Reading a nanobody interface with V-type ATP synthase subunit F

The starting design is a 125-residue nanobody that lays its third binding loop, CDR3, along a strand of V-type ATP synthase subunit F from an unclassified Candidatus Altiarchaeales archaeon. Its other two loops, CDR1 and CDR2, reach toward the helices on either side. Every structure and outcome here is a computer prediction, and none comes from an experiment.

Target sequence: MAKLYVIGDLLTIRGLELAGVKESYIANRADALQIFEEVLQKTGEEDIIAVGHSVFDEVKEKIKKADRIVVEIPDITGAGEDKTSALIKSAVGRDVGM

Starting nanobody: QVQLVESGGGSVQAGGSLRLSCAASGYSLSNAIVGWFRQAPGKEREGVAALLYLEGSTYYADSVKGRFTVSLDNAKNTVYLQMNSLKPEDTALYYCAATFKVNTDLLLPGNYTYWGQGTQVTVSA

Predicted complex (target, then binder):
């Protein structure tokens, strides 16, 4: 069963209303790599890791080596829907519906 | 790696006060969720208080509400537990802990990743 893991700054997490996601992690640029590695240890290949725009560049190189589905959460100031936001909403629906 | 060191424990008479400190290295506590836990002899470790500093959110076990206050000194990267009106049943080994995981019960020890070694608090009748 695929699960959604969210890593981002607090504003990103709260602004996207991901409160129903069991695995939400606060990160800033200084700790993003450590948090991402912690999440990798908890995830399987079928899980989705969504990483906030503000910290995404910090984990880019590690993403290349990870065998995981990783998506970027766009900047919260761009509130319109996009493909990444739709994917996150779909994954949240599956996680809570399971 | 996050390292947490508690201090400020000791013995006090019932009705007294103590302030526990938890100093961190390897990470800024203002970006974490910090919890205080305690374990009395023969009992399970239980949540006492938690702080999500970025939101200004605090959480307390019912048994300590109104008596204990959690706070953070960002400049010192140190979180405090001010314990007032202490009772003999507050006697325990007190731990600080940290996590980056939100949207969970912040008073459950299983949700915390990093732990200090504990400081003893003894409250005599």
């Amino acid at each position: 069963m695929a699960k959604l893991y969210v890593i981002g700054d607090l504003l990103t997490i709260r602004g996207l209303e991901l409160a129903g996601v069991k695995e939400s992690y606060i990160a800033n640029r200084a700790d993003a790599l450590q948090i991402f590695e912690e999440v990798l240890q908890k995830t399987g290949e079928e899980d989705i890791i969504a990483v906030g725009h503000s910290v995404f560049d910090e984990v880019k190189e590690k993403i290349k080596k990870a065998d995981r589905i990783v998506v970027e959460i766009p900047d919260i100031t761009g509130a319109g829907e996009d493909k990444t936001s739709a994917l996150i909403k779909s994954a949240v629906g599956r996680d809570v519906g399971m | 790696q996050v390292q947490l060191v508690e201090s400020g424990g000791g013995s006090v008479q019932a009705g007294g006060s103590l302030r526990l400190s938890c100093a961190a290295s390897g990470y800024s506590l203002s970006n974490a969720i910090v919890g205080w836990f305690r374990q009395a002899p023969g009992k399970e470790r239980e949540g006492v208080a938690a702080l999500l500093y970025l939101e200004g959110s605090t959480y307390y076990a019912d048994s300590v509400k109104g008596r204990f206050t959690v706070s953070l000194d960002n400049a010192k990267n140190t979180v405090y537990l001010q314990m007032n009106s202490l009772k003999p049943e507050d006697t325990a080994l007190y731990y600080c802990a940290a996590t980056f995981k939100v949207n969970t019960d912040l008073l459950l020890p299983g949700n915390y990743t990093y732990w200090g070694q504990g400081t003893q608090v003894t409250v005599s009748a």

Residues are numbered sequentially along each chain, with no antibody numbering scheme. In CDR3, F100 and V102 form backbone hydrogen bonds with the target's I26 and S24. Between them, K101 makes a salt bridge with target E23 and rests on Y25, while N103 hydrogen-bonds to target R14 and S24. On one flank, the binder's L54 and E55 lean on target L10, and E55 pairs with R14. On the other, binder Y27, T113 and Y114 hydrogen-bond to target D31, E38 and Q34, respectively. Each trial mutates the best design so far, called the template.

Trial 1 makes F100H in CDR3, where the phenylalanine ring lies against target I35. The mutation is predicted to strengthen binding and enters the template. Histidine keeps the backbone bond and the I35 contact, and adds packing with target I26 and a hydrogen bond to D31. Nearby, binder N31 settles against target N28, while V102 loses touch with target I13. A ring that can both pack and hydrogen-bond seems to suit this partly polar spot.

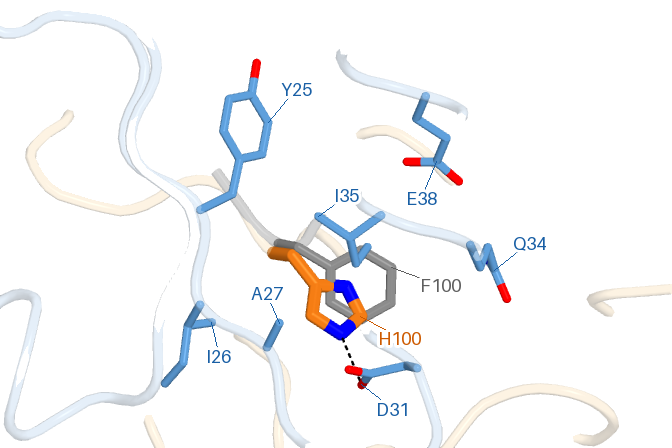
F100H near target I26, D31 and I35, with the old side chain in gray, the new one in orange and target residues in blue. Throughout, dashed lines are the polar contacts of just the one model drawn; the text follows the consensus of the predictions, so the two can differ.

Trial 2 is S28N+L52M. The binder's S28, in CDR1, has no lasting contact, and L52, in CDR2, only grazes target R14 and I26. Predicted binding is stronger, so both mutations carry forward. The new asparagine still has no steady partner, methionine adds just a faint touch on target L10, and binder N31 loses its packing with target N28 and a hydrogen bond to D31. These contacts do not explain the gain, and neither mutation can claim it alone.

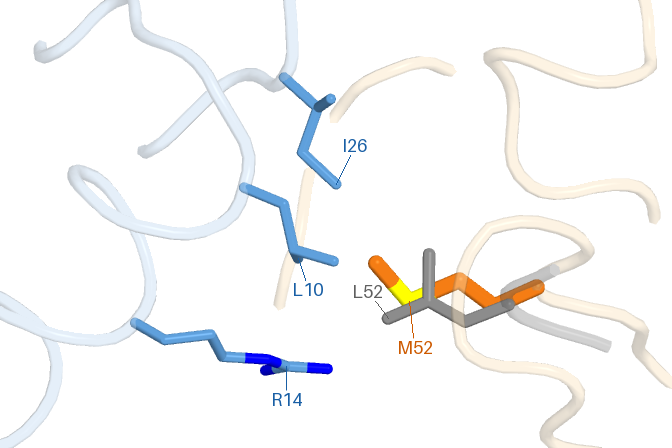
L52M beside target L10, R14 and I26.

Trial 3 tries N31L+Y114P. In the template, N31 of CDR1 hydrogen-bonds to target N28, and Y114 of CDR3 both rests against and hydrogen-bonds to target E38. The modelled interface deteriorates sharply, and the template stays. Leucine touches target N28 but cannot replace the hydrogen bond, proline has no steady contact, and binder E55 slips off target L10. Losing two polar links at once is a plausible cause.

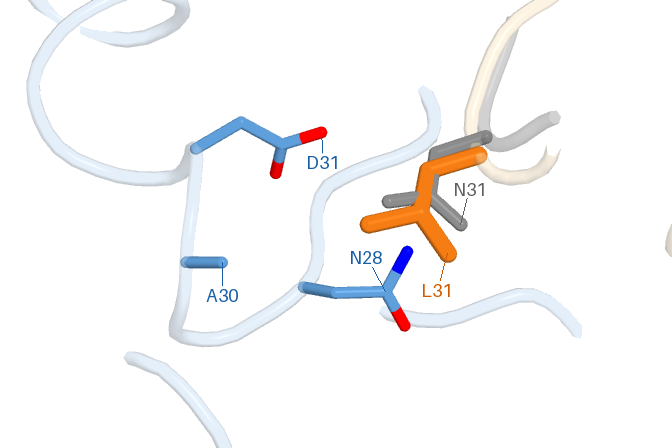
N31L with target N28, A30 and D31.

Trial 4 combines Y27N+V102I. Y27 in CDR1 lies against target Q34, while V102 sits on target I26 and pairs its backbone with S24. The predicted effect is negative, and the pair is dropped. Isoleucine keeps valine's contacts and reaches target I13, and binder M52 settles onto target L10, but N27 holds nothing. The lost aromatic contact may outweigh the added packing, or the larger residue at 102 may itself fit less well.

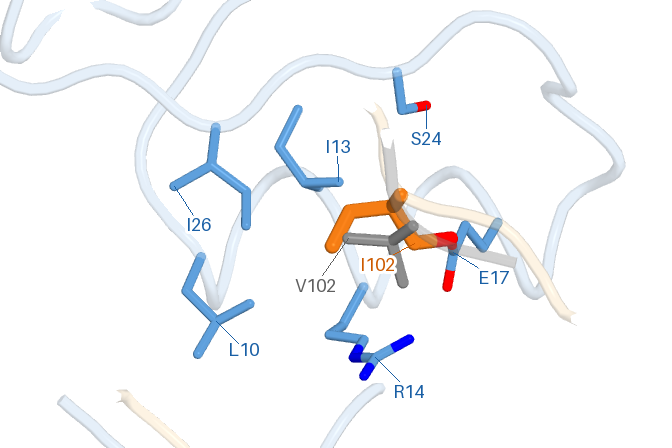
V102I among target I13, S24 and I26, with the old binder laid onto the new pose.

Trial 5 changes that valine alone, with V102M, on the same footing of target S24 and I26. This is predicted to weaken binding, so valine stays. Methionine retains the backbone bond and spreads across target I13, R14, E17, S24 and I26. Touching more residues is evidently not enough. A compact, beta-branched valine favors strand geometry, and it may steady the pairing better than a long, flexible chain.

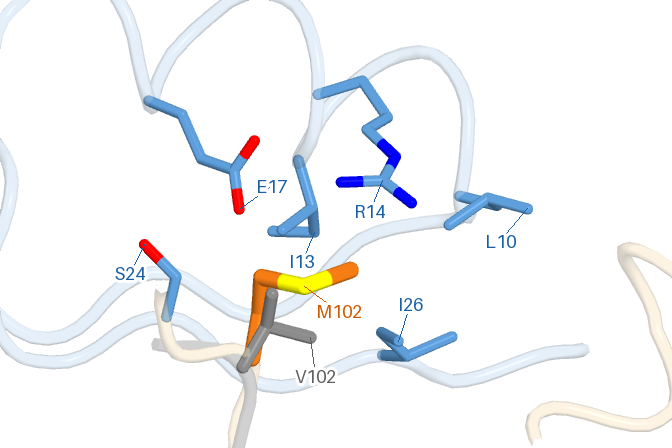
V102M among target I13, R14, E17, S24 and I26.

Trial 6 places G26S+I33P in CDR1, where G26 brushes target Q34 and I33 brushes target I26. The pair is predicted to destabilize the complex and is set aside. Serine has no lasting contact, and proline still only skims target I26. With so little changing at the surface, the cause may be loop shape, since removing glycine and adding proline both restrict the backbone.

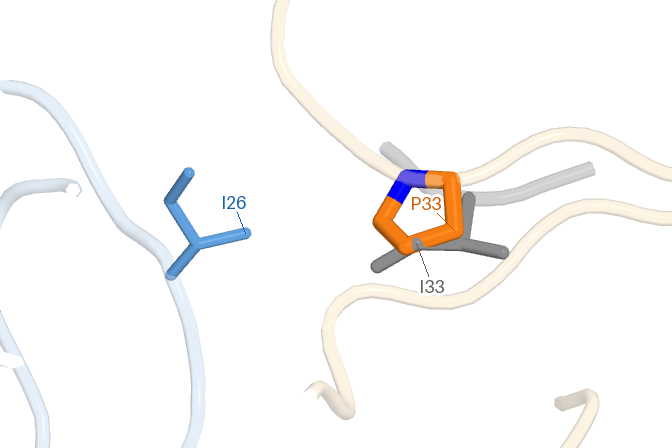
I33P next to target I26.

Trial 7 makes T113M in CDR3, replacing a threonine that now only lightly touches target E38 and K42. Predicted binding is weaker, and T113 remains. Methionine does settle against E38, while binder H100 trades its bond to target D31 for one to the backbone of I26. A greasy side chain may be a poor neighbor for this charged patch of helix.

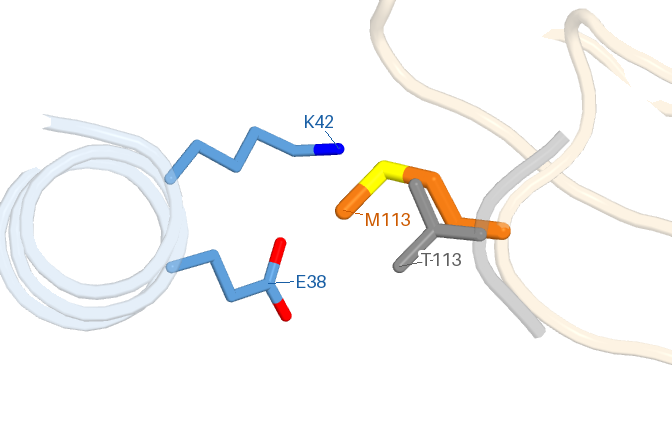
T113M beside target E38 and K42.

Trial 8 is E55W+K101V. E55 in CDR2 pairs with target R14 and leans on L10, and K101 in CDR3 pairs with target E23 and leans on Y25. The predicted effect is strongly negative, leaving the template unchanged. The variant cannot be placed reliably on the target, so its contacts are unknown. Neither replacement can form a salt bridge, which suggests that one or both charge pairs help position the nanobody.

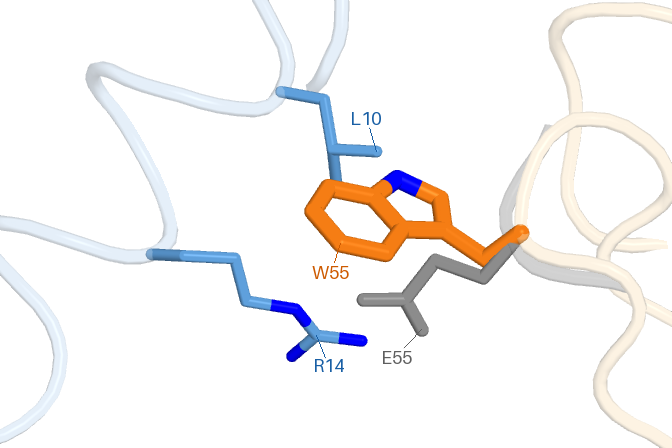
E55W near target L10 and R14, with the variant laid onto the earlier design's pose.

Trial 9 tests M52I+K101E. M52 skims target L10, R14 and I26, while K101 holds target E23 and Y25. Predicted binding is far weaker, and neither mutation is kept. Again no trustworthy pose emerges. Glutamate at 101 would face the negative charge of target E23, so repulsion is a likely contributor, though the change at 52 may share the blame.

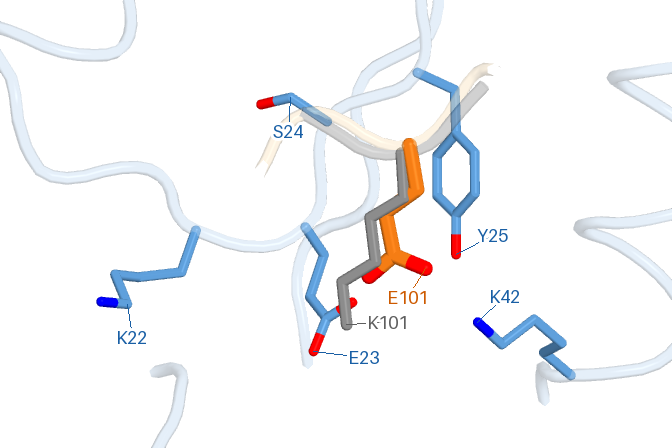
K101E with target K22, E23, Y25 and K42.

Trial 10, Y114F, removes only the hydroxyl from the tyrosine that rests on and hydrogen-bonds to target E38. The modelled interface deteriorates, and tyrosine stays. Phenylalanine loses both interactions with E38 and merely grazes target Q34. The hydroxyl appears to hold the ring in place against the helix.

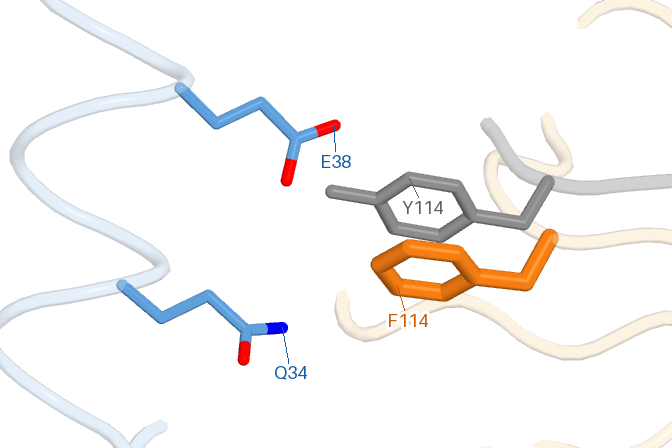
Y114F beside target Q34 and E38.

Trial 11 restores the original residue with H100F. Histidine at this point packs against target I26 and I35 and hydrogen-bonds to D31. The reversal is predicted to weaken binding greatly and is discarded. Phenylalanine keeps the backbone bond and I35 but gives up the I26 packing and the D31 bond. As in trial 1, the site seems to prefer the smaller, polar ring.

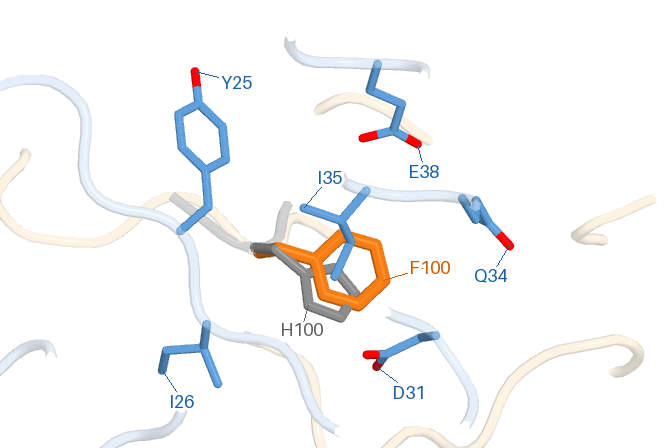
H100F near target I26, D31 and I35.

Trial 12 takes M52I on its own, at the methionine that lightly touches target L10, R14 and I26. The predicted effect is negative, so M52 is retained. Isoleucine skims only R14, although binder I33 now rests on target I26. Such faint contacts explain little, but an unbranched chain may fit here more easily. The loss is milder than in trial 9, which suggests that K101E did additional harm there.

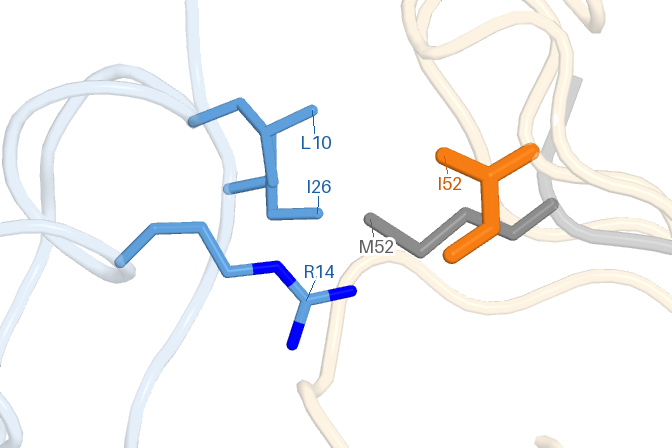
M52I beside target L10, R14 and I26.

Trial 13 makes N31Q, lengthening by one carbon the CDR1 side chain that hydrogen-bonds to target N28. The modelled interface improves, and Q31 joins the template. Glutamine keeps that bond, and the changes appear elsewhere. Binder Y27 gains packing with target I35 and a hydrogen bond to E38, while H100 exchanges its bond to target D31 for another to the I26 backbone. The extra reach may let CDR1 sit more comfortably against the helix.

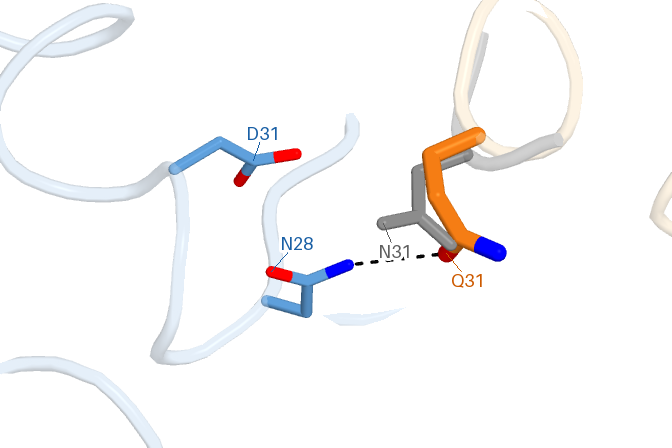
N31Q with target N28 and D31.

Trial 14 tries Y114S, at the tyrosine that still lies against and bonds to target E38. It is predicted to destabilize the complex severely, and the template stands. Serine finds no steady partner. Binder G26 also loses a backbone hydrogen bond to target Q34, and Y27 lifts off Q34 and I35, although H100 regains target D31. A hydroxyl on a short side chain seems no substitute for tyrosine, whose ring may also support CDR1.

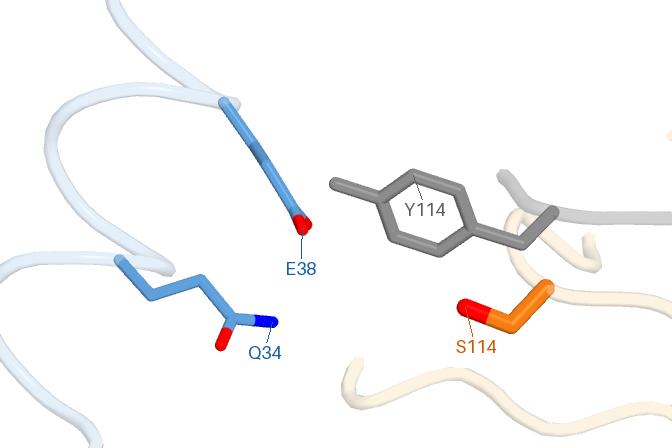
Y114S beside target Q34 and E38.

Trial 15 pairs Y27N+L54V. Y27 now lies across target Q34, I35 and E38 and hydrogen-bonds to E38, whereas L54 in CDR2 just brushes target I26. Predicted binding is much weaker, and both mutations are dropped. N27 has no lasting contact, V54 only skims target L10 and I26, and G26 loses its bond to target Q34. Binder H100 switches back to target D31, and N103 gains a bond to the backbone of target V21. The missing tyrosine is the likelier cause, though it is never tested alone.

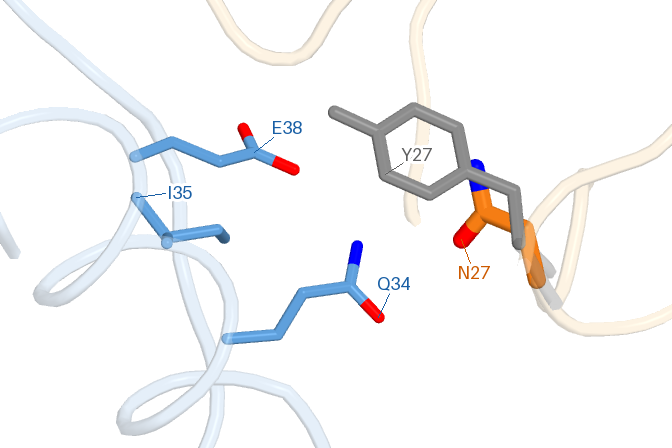
Y27N near target Q34, I35 and E38.

Trial 16, K101R, keeps the positive charge at the residue that engages target E23 and Y25. The mutation is predicted to weaken binding, so lysine stays. Arginine preserves the salt bridge and the Y25 contact and adds a hydrogen bond to the backbone of target K22. However, it also comes close to the positive K42 of the target, and binder Y27 loses its packing with I35. Repulsion from K42 may cancel the benefit of the new bond.

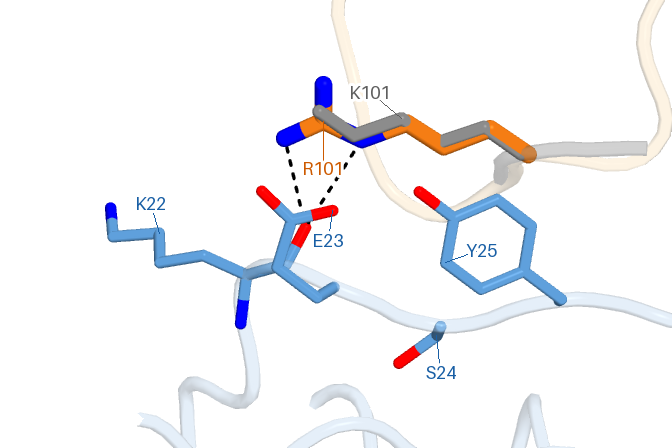
K101R with target K22, E23, S24 and Y25.

Trial 17 makes Y114P alone, replacing the ring and hydroxyl that meet target E38. The modelled interface deteriorates badly, and Y114 is kept. Proline makes no steady contact, G26 loses its bond to target Q34, and Y27 comes away from Q34 and I35, while N103 picks up the backbone of target V21. The resemblance to Y114S suggests that losing tyrosine is the main problem, and this mutation could account for much of the drop in trial 3.

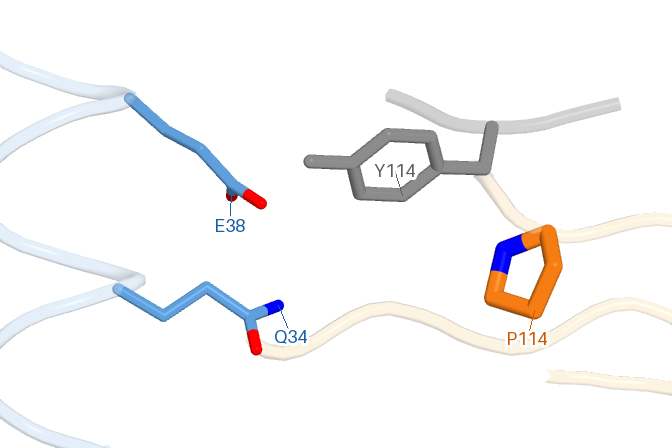
Y114P beside target Q34 and E38.

The best design overall is the template from trial 13, carrying S28N+N31Q+L52M+F100H. Its interface is modelled with confidence, and its predicted binding is far stronger than that of the starting nanobody.

Final nanobody: QVQLVESGGGSVQAGGSLRLSCAASGYNLSQAIVGWFRQAPGKEREGVAALMYLEGSTYYADSVKGRFTVSLDNAKNTVYLQMNSLKPEDTALYYCAATHKVNTDLLLPGNYTYWGQGTQVTVSA

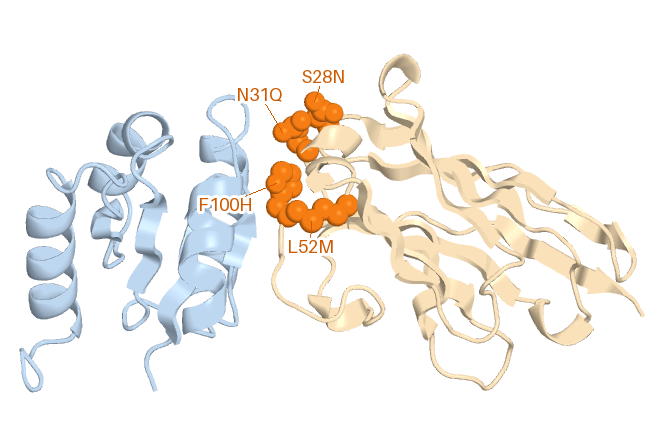
The final complex, with the target in pale blue, the binder in pale orange and the side chains that differ from the start as orange spheres.

For this target, the predictions favor a CDR3 that pairs its backbone with the strand at target S24 and I26. Along that stretch of the binder, they prefer histidine's polar ring at 100, lysine at 101 to meet target E23, and a compact valine at 102. On one flank, binder E55 and N103 engage target R14, though neither is tested alone. On the other, tyrosines at 27 and 114 supply both rings and hydroxyls to the target helix bearing Q34, I35 and E38, with the clearest evidence at 114. Glutamine at 31 is favored for reaching target N28, and methionine does better than isoleucine at 52.

The predictions argue against removing the salt bridges, trimming either tyrosine, or putting a longer positive side chain near target K42. They also discourage adding bulk simply to touch more of the target, since methionine at either 102 or 113 gains contacts and still weakens predicted binding.